Mutating a nanobody against deoxyribose-phosphate aldolase

The target was deoxyribose-phosphate aldolase from Cytophagales.

Target sequence: MKNIARYIEQTVLKPQTTDADIENLVKEAKKYGFVGICVPPFWVKKAKRELGDSPVQLVTVVGFPLGYNMTETKVFETEQAIKNGADEIDVVWSTTAFKAGMNWPKIELAQMAKLCHDQERILKVIIETAYLNEAEIVKACQICADAGVDYVKTSTGFAPEGAQVKHIKLMRNTLPSSVGIKASGGIKTYEQAKKMIEAGADRIGTSSGALIVEASGEV

Starting nanobody, numbered sequentially along the chain: QVQLQESGGGLVQAGGSLRLSCTTSGFNLAYLALSWFRQAPGEEREFVGAINVLDGTTYYADSVKGRFTISRDNAKNTFYLQMNSLKTEDTAVYYCAAGADMSDKSRFYKYWGQGTQVTVSS

A model of the two together, with the target as the first chain:
């Protein structure tokens, strides 16, 4: 697959992440040409300084990983992340409100999309496919598209399951072409990443980006 | 430092042609999408077209399809907008932009040129 690094958001999100991990992540992203890095909110400001003028996109997470924070809290996290230099925000939607049959997930996401877009930032929404059946994935995608989000992302990496090729295909068939797909969770090999991209993923969330690029044969 | 510079704007009569250039520096290998946008006075910035630099795939707004062509010269770090069959409604400031993703939305483009004026007279 040509230029697979351009799909990769190299990710470090474990609770024990250190400043040295952030420094290595930035060096790695520049070396391999990853499209972005994804870091804990606490480390956004440092990652921004380490990136400098680099074109690498700085991504962070909000409401992560469970998504049941109050909307006002997710808004505040997002405002702080943007202030600290994030280019893209991966918010975990409210699975609990969705399962309760409420319209609240759409209301929350529309508010967050407006917040990001008013500041020329990208919003990705994690729906956590591990907790959804296929009919629910279709509904989640429709809600996200209606709310004006830029991407729908499969997984936090903290649930029992990650991205599945069948779910990526379902999401691509449901979402308008204007809404991207980020596949994440358990993607460790070139073949896994290639299959997700061929199924319709526009971004790959992984901690194994160096291995994936090296296995692609494109160095 | 990352820079984009437009040139080639000017005054042209309706039905005429004009070629805009955008010279890039400082990020050639880091961004895969190059695009043109335009903005008429009092209006929102409008997508014109984009090119994926890896495979040469192009995409155009419906309003310019068949009249405008985007091309690229990697050796010169330059991409072009060839505008044919110009209409008075094509009058605008034209901007080139670069980003990691090919999109018709301006928020996907991190770097922008200063713009060049195109004026189409009747």
């Amino acid at each position: 697959m040509k230029n697979i690094a351009r799909y990769i958001e190299q990710t470090v999100l474990k609770p024990q992440t250190t400043d040295a991990d952030i420094e290595n992540l930035v060096k790695e992203a520049k070396k391999y040409g990853f499209v972005g890095i994804c870091v804990p909110p606490f480390w956004v400001k440092k990652a921004k300084r380490e990136l400098g003028d680099s074109p690498v996109q700085l991504v962070t997470v909000v409401g992560f990983p469970l998504g049941y924070n109050m909307t006002e809290t997710k808004v505040f996290e997002t405002e702080q992340a943007i202030k600290n230099g994030a280019d893209e925000i991966d918010v975990v939607w409210s699975t609990t409100a969705f399962k309760a049959g409420m319209n609240w997930p759409k209301i929350e996401l529309a508010q967050m999309a407006k917040l990001c877009h008013d500041q020329e930032r990208i919003l990705k929404v994690i729906i956590e496919t591990a907790y959804l059946n296929e009919a629910e994935i279709v509904k989640a995608c429709q809600i996200c598209a209606d709310a004006g989000v830029d991407y729908v992302k499969t997984s936090t990496g903290f649930a029992p399951e990650g991205a599945q090729v069948k779910h990526i295909k379902l999401m691509r068939n449901t979402l308008p072409s204007s809404v991207g797909i980020k596949a994440s969770g358990g993607i460790k090999t070139y073949e896994q990443a290639k299959k997700m991209i061929e199924a319709g993923a526009d971004r790959i969330g992984t901690s194994s980006g160096a291995l994936i690029v090296e296995a692609s044969g494109e160095v | 430092q990352v820079q984009l510079q437009e040139s080639g704007g000017g005054l042209v009569q309706a039905g005429g042609s004009l070629r805009l250039s955008c010279t890039t520096s400082g990020f050639n290998l880091a961004y895969l999408a190059l695009s043109w946008f335009r903005q008429a006075p009092g209006e929102e910035r409008e997508f014109v077209g984009a090119i994926n630099v890896l495979d040469g795939t192009t995409y155009y707004a419906d309003s310019v399809k068949g009249r405008f062509t985007i091309s690229r010269d990697n050796a010169k770090n330059t991409f072009y907008l060839q505008m044919n069959s110009l209409k008075t409604e094509d009058t605008a400031v034209y901007y080139c932009a670069a980003g990691a993703d090919m999109s018709d939305k301006s928020r996907f483009y991190k770097y922008w040129g200063q713009g060049t004026q195109v004026t189409v007279s009747s």

All structures and binding outcomes described here were predicted by computer rather than measured.

The first variant combined A30->I in CDR1 with D101->Y in CDR3, and it was predicted to perform far worse than the starting design, which served as the baseline. Binder A30 had made no stable contact, but D101 had formed a hydrogen bond to target Y151 and a salt bridge with target R203. The variant could not be placed reliably on the target. Losing the negative charge beside that arginine was a plausible cause, although neither mutation was tested alone.

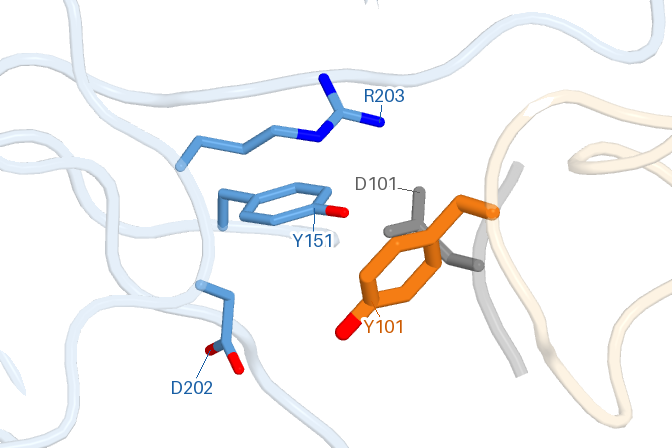
D101->Y beside target Y151, D202 and R203, with the old side chain in gray, the new one in orange and target residues in blue. Dashes in these pictures mark polar contacts in a single prediction; the discussion ignores those that don't recur across predictions.

D101->T together with R107->S, both in CDR3, greatly weakened predicted binding. Binder R107 had lain against target H117, E120 and I122, hydrogen bonding to H117 and forming a salt bridge with target D150. Short, neutral side chains could preserve neither that charge pair nor the one made by binder D101, which may explain why no convincing complex emerged.

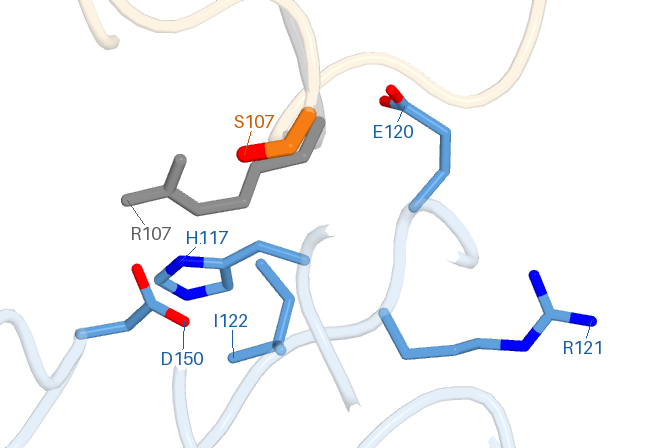
R107->S, overlaid on the earlier design's pose, with target H117, E120, I122 and D150.

A100->L in CDR3 appeared to render the nanobody a less potent binder than the baseline in the predictions. The alanine had only grazed target R6 and V35, and with leucine the binding mode became uncertain. A larger side chain may not have fitted there, since light contact does not always mean spare room.

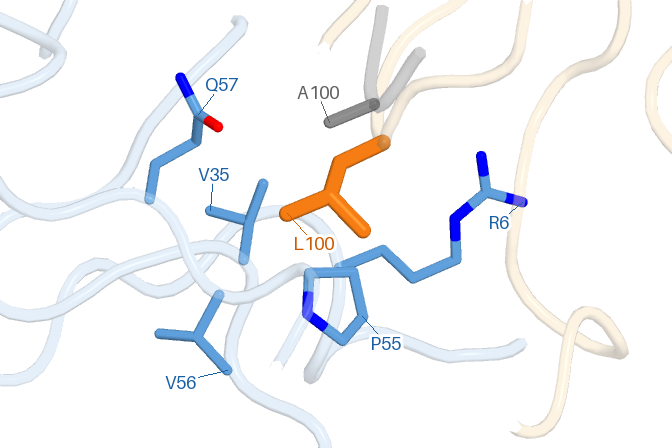
A100->L near target R6, V35, P55 and Q57.

The F108->Y variant, also in CDR3, looked like neither a better nor a worse binder when modelled, and it was not kept. Phenylalanine had rested against target I122, D150 and Y151, and tyrosine retained the packing with I122 and Y151. The shared aromatic ring seemed to do the work, with no evident benefit from the hydroxyl.

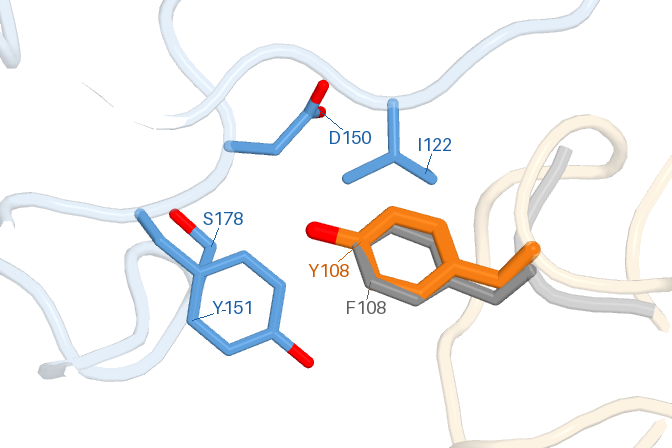
F108->Y among target I122, D150, Y151 and S178.

Against the target, the form carrying A30->Y and R107->K was predicted to perform far worse than the baseline. It had no dependable binding geometry. Lysine kept the positive charge that suited target D150, but lacked arginine's flat guanidinium group, which can pack and donate hydrogen bonds in several directions. That difference may have mattered, as may the new bulk at binder position 30.

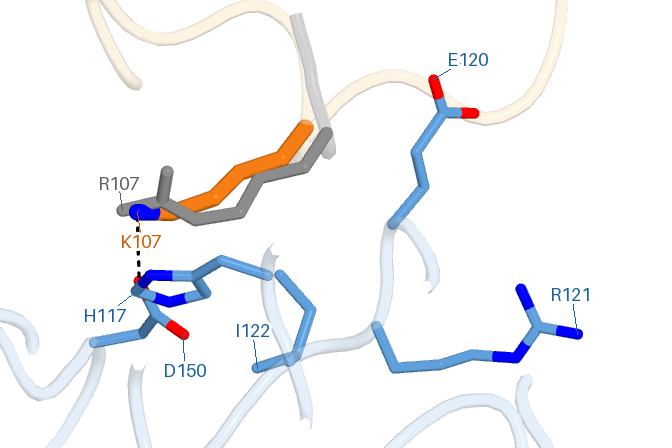
R107->K with target H117, E120, I122 and D150.

K110->S in CDR3 sharply weakened computed binding. The lysine had formed a salt bridge with target D87, and with serine the nanobody found no well-defined position. Because this mutation came alone, it showed that the site mattered, probably because serine offered neither a charge nor much surface for packing.

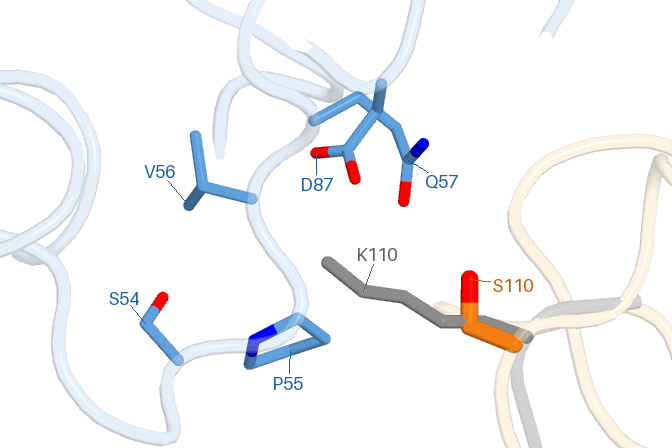
K110->S near target P55, V56, Q57 and D87.

L32->R in CDR1, paired with K110->Y, left the nanobody about equally potent in predicted binding, so the baseline stood. Tyrosine gave up the salt bridge with target D87 and leaned on target Q57. Where binder L32 had lacked a lasting contact, arginine reached target R6 and Y7 and hydrogen bonded to the backbone of target D202, though it also approached the like charge of target R203. These gains and costs may have cancelled.

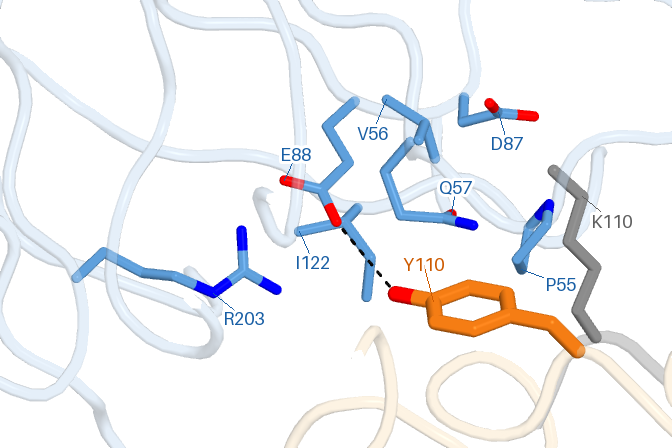
K110->Y with target P55, Q57, D87 and E88.

The variant with Y31->I in CDR1 and R107->Y looked no better and no worse than the baseline in predicted binding, and it was set aside. Binder Y31 had merely brushed target R6, whereas I31 settled against target P55, as did binder N28. Y107 lost the salt bridge but hydrogen bonded to target H117 and D150 and kept the packing along H117, E120 and I122. A large polar ring thus seemed able to cover part of arginine's role.

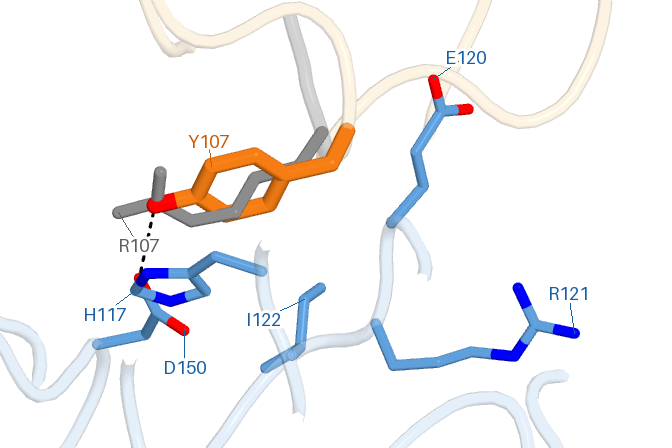
R107->Y beside target H117, E120, I122 and D150.

The R107->L form performed far worse than the baseline in the predictions, and its place on the target could not be established. Leucine offered a hydrophobic surface but no way to bond with target H117 or D150. This single mutation suggested that packing alone was insufficient at binder position 107.

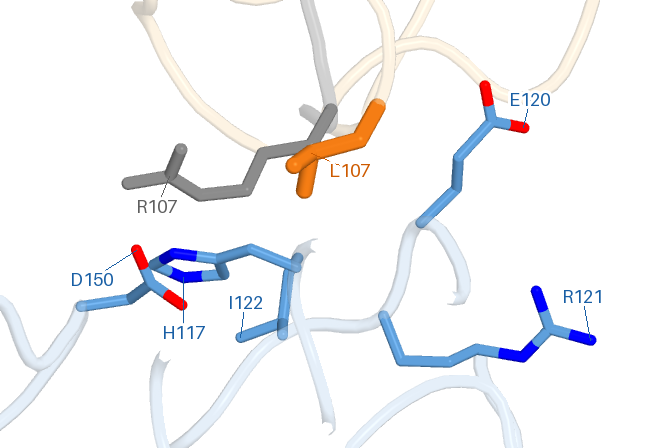
R107->L near target H117, E120, R121, I122 and D150.

S106->T with F108->Y, both in CDR3, strengthened predicted binding, and this variant became the baseline. Serine had scarcely reached target E120, while threonine hydrogen bonded to it, perhaps because its branched side chain held the hydroxyl in position. Y108 kept the ring's contacts with target I122, D150 and Y151, and binder K110 gained a hydrogen bond to the backbone of target V56. Since F108->Y alone had been neutral, the gain probably came from threonine or from the combination.

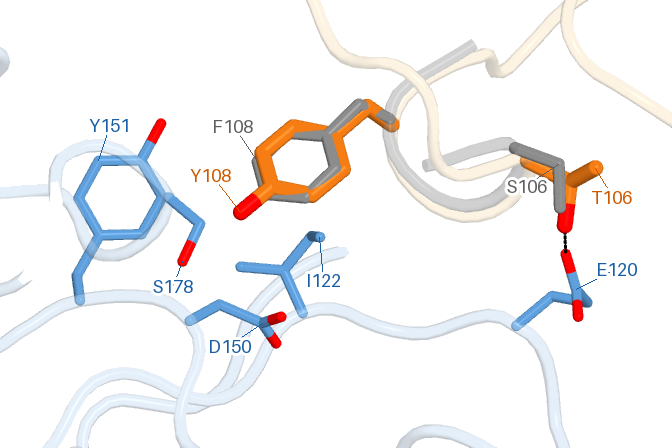
S106->T and F108->Y with target E120, I122, D150 and Y151.

R107->N was predicted to render the nanobody less potent at binding than this new baseline. Asparagine still touched target H117 and E120, and it hydrogen bonded to target D150 and the backbone of target R121. However, the salt bridge, the hydrogen bond to H117 and the packing against target I122 were gone, as was a bond from binder Y111 to the backbone of target D53. New contacts from binder Y108 and K110 apparently did not make up for the shorter, uncharged side chain.

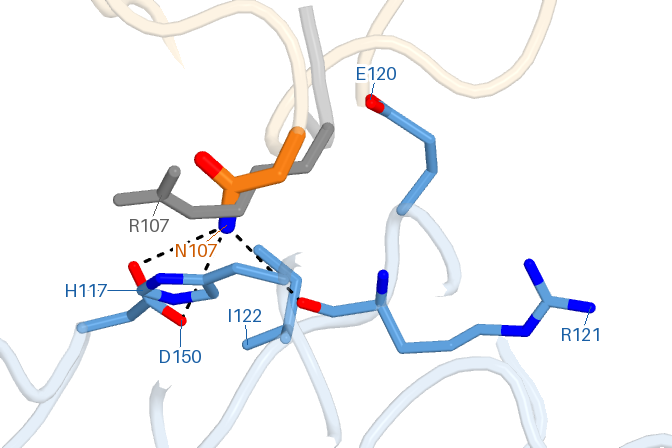
R107->N among target H117, E120, R121, I122 and D150.

The variant combining F27->Y in CDR1 with Y108->D looked like a far worse binder when modelled, and it gave no trustworthy complex. Binder F27 had touched target P55, while Y108 had covered target I122, D150 and Y151. Aspartate removed that ring and would have put a negative charge near D150. This seemed the likelier problem, but the mutations were not separated.

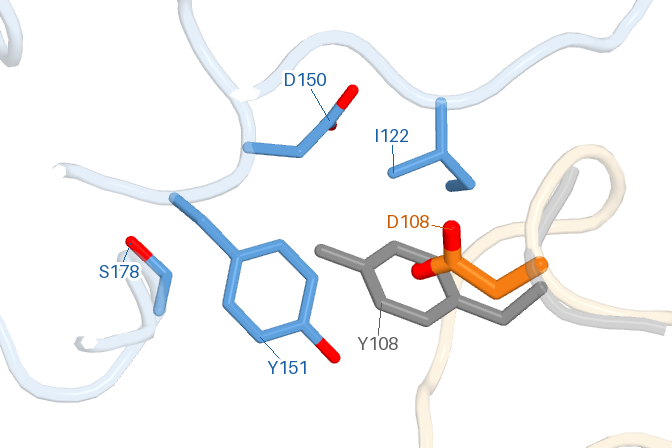
Y108->D, overlaid on the earlier design's pose, with target I122, D150 and Y151.

The form with V53->R in CDR2 and S103->R in CDR3 was predicted to perform better than the baseline and replaced it. Neither original residue had engaged the target consistently. Binder R103 now formed a salt bridge with target D202 and a hydrogen bond to the backbone of target S177, while binder R53 lay against target R6 despite their like charges. Binder K110 and Y111 lost hydrogen bonds to the target backbone. R103 had the more favorable chemistry, although its contribution was not isolated.

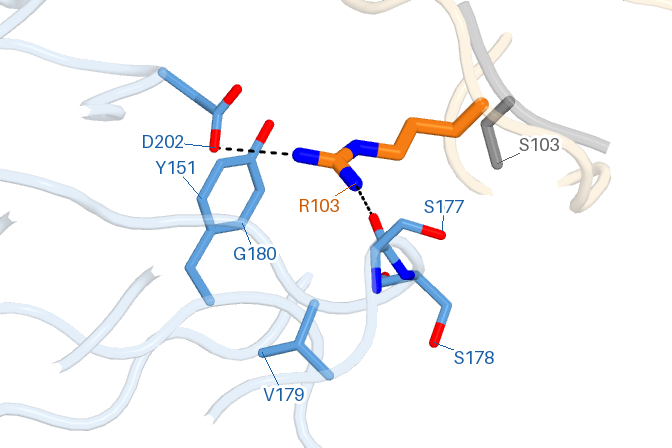
S103->R near target Y151, S177, S178 and D202.

Y31->I, this time alone, strengthened computed binding and was carried forward. The tyrosine had packed against target R6, with a backbone hydrogen bond as well, whereas isoleucine met target P55, a nonpolar ring suited to an aliphatic partner. Binder N28 also gained contact with P55, binder L32 shifted from P55 to R6, and binder A100 left target Q57. The benefit may therefore have reflected a better seating of CDR1 as a whole. Earlier, R107->Y or the different baseline may have masked it.

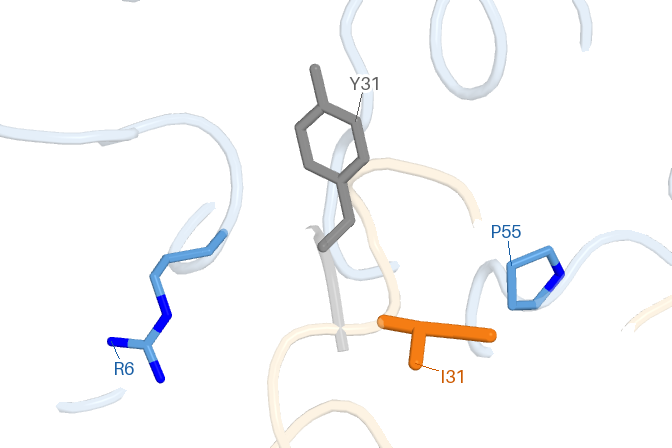
Y31->I with target R6 and P55.

L32->Y together with K110->L appeared to render the nanobody far less potent in predicted binding, and its orientation on the target was unresolved. Leucine at binder position 110 could not keep the salt bridge with target D87, and any relief from the nearby positive charge of target K48 was evidently insufficient. Tyrosine may also have disturbed the fit of binder position 32 against target R6.

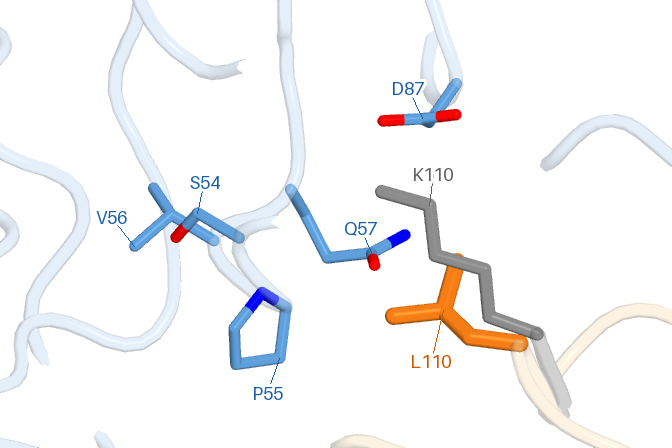
K110->L near target P55, V56, Q57 and D87.

The variant with L32->T and R103->N looked like a worse binder than the baseline in the predictions. Threonine only skimmed target R6, where leucine had packed. Asparagine lost the bonds to target D202 and S177 and made just faint contact with target S178. Both replacements seemed too short to keep their partners, and new packing of binder V2 on target P55 and binder A30 on target V35 did not compensate.

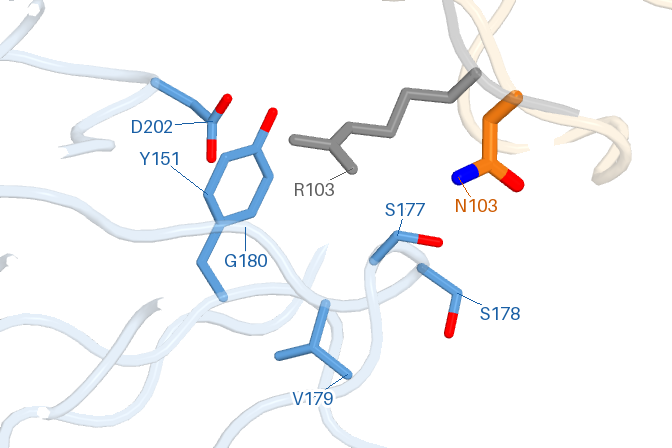
R103->N beside target S177, S178 and D202.

Against the target, the A33->G form, mutated in CDR1, was predicted to perform worse than the baseline. Neither residue made a persistent target contact, so direct interactions did not explain the result. Binder L32 moved from target R6 to P55, while binder L54 met target R6 and binder A100 met target Q57. Glycine's flexibility may have loosened the loop.

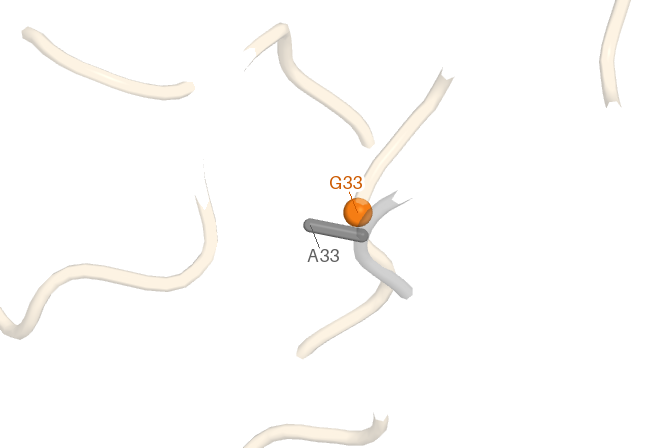
A33->G, with no target residue close enough to be drawn.

The best design carried Y31->I, V53->R, S103->R, S106->T and F108->Y. It was predicted to bind far better than the starting nanobody, with moderate confidence in the modelled interface.

Final sequence: QVQLQESGGGLVQAGGSLRLSCTTSGFNLAILALSWFRQAPGEEREFVGAINRLDGTTYYADSVKGRFTISRDNAKNTFYLQMNSLKTEDTAVYYCAAGADMRDKTRYYKYWGQGTQVTVSS

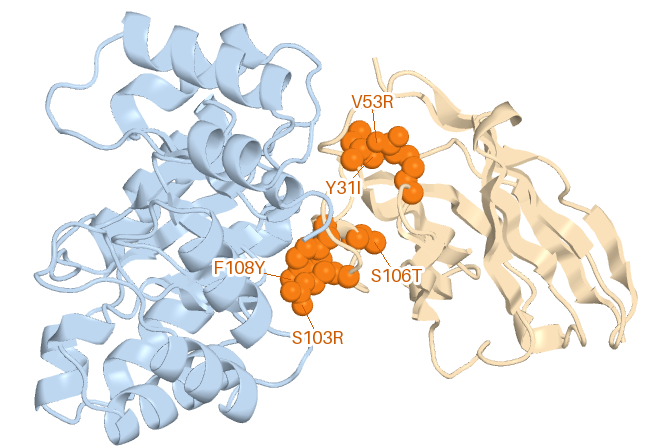
The whole final complex, with the target in pale blue, the binder in pale orange and side chains that differ from the start as orange spheres.

Overall, the predictions favored a CDR3 whose charges complemented the target: binder D101 with target R203, R103 with target D202, R107 with target D150, and K110 with target D87. Binder position 107 seemed to need both reach and hydrogen bonding. Tyrosine was tolerated there and at 110, but each time alongside another mutation and without net gain. The favored binder also had threonine at 106 to bond with target E120 and an aromatic ring at 108 over target I122. In CDR1, it had isoleucine at 31 against target P55 and leucine at 32 against target R6.

The predictions argued against leucine at binder position 100, leucine or asparagine at 107, serine at 110 and glycine at 33. Less directly, paired mutations argued against removing the charge at 101 or 103, or replacing the ring at 108 with an acid. What they favored was keeping the charged and aromatic core of CDR3, adding polar contacts around it and fitting aliphatic CDR1 side chains against the target.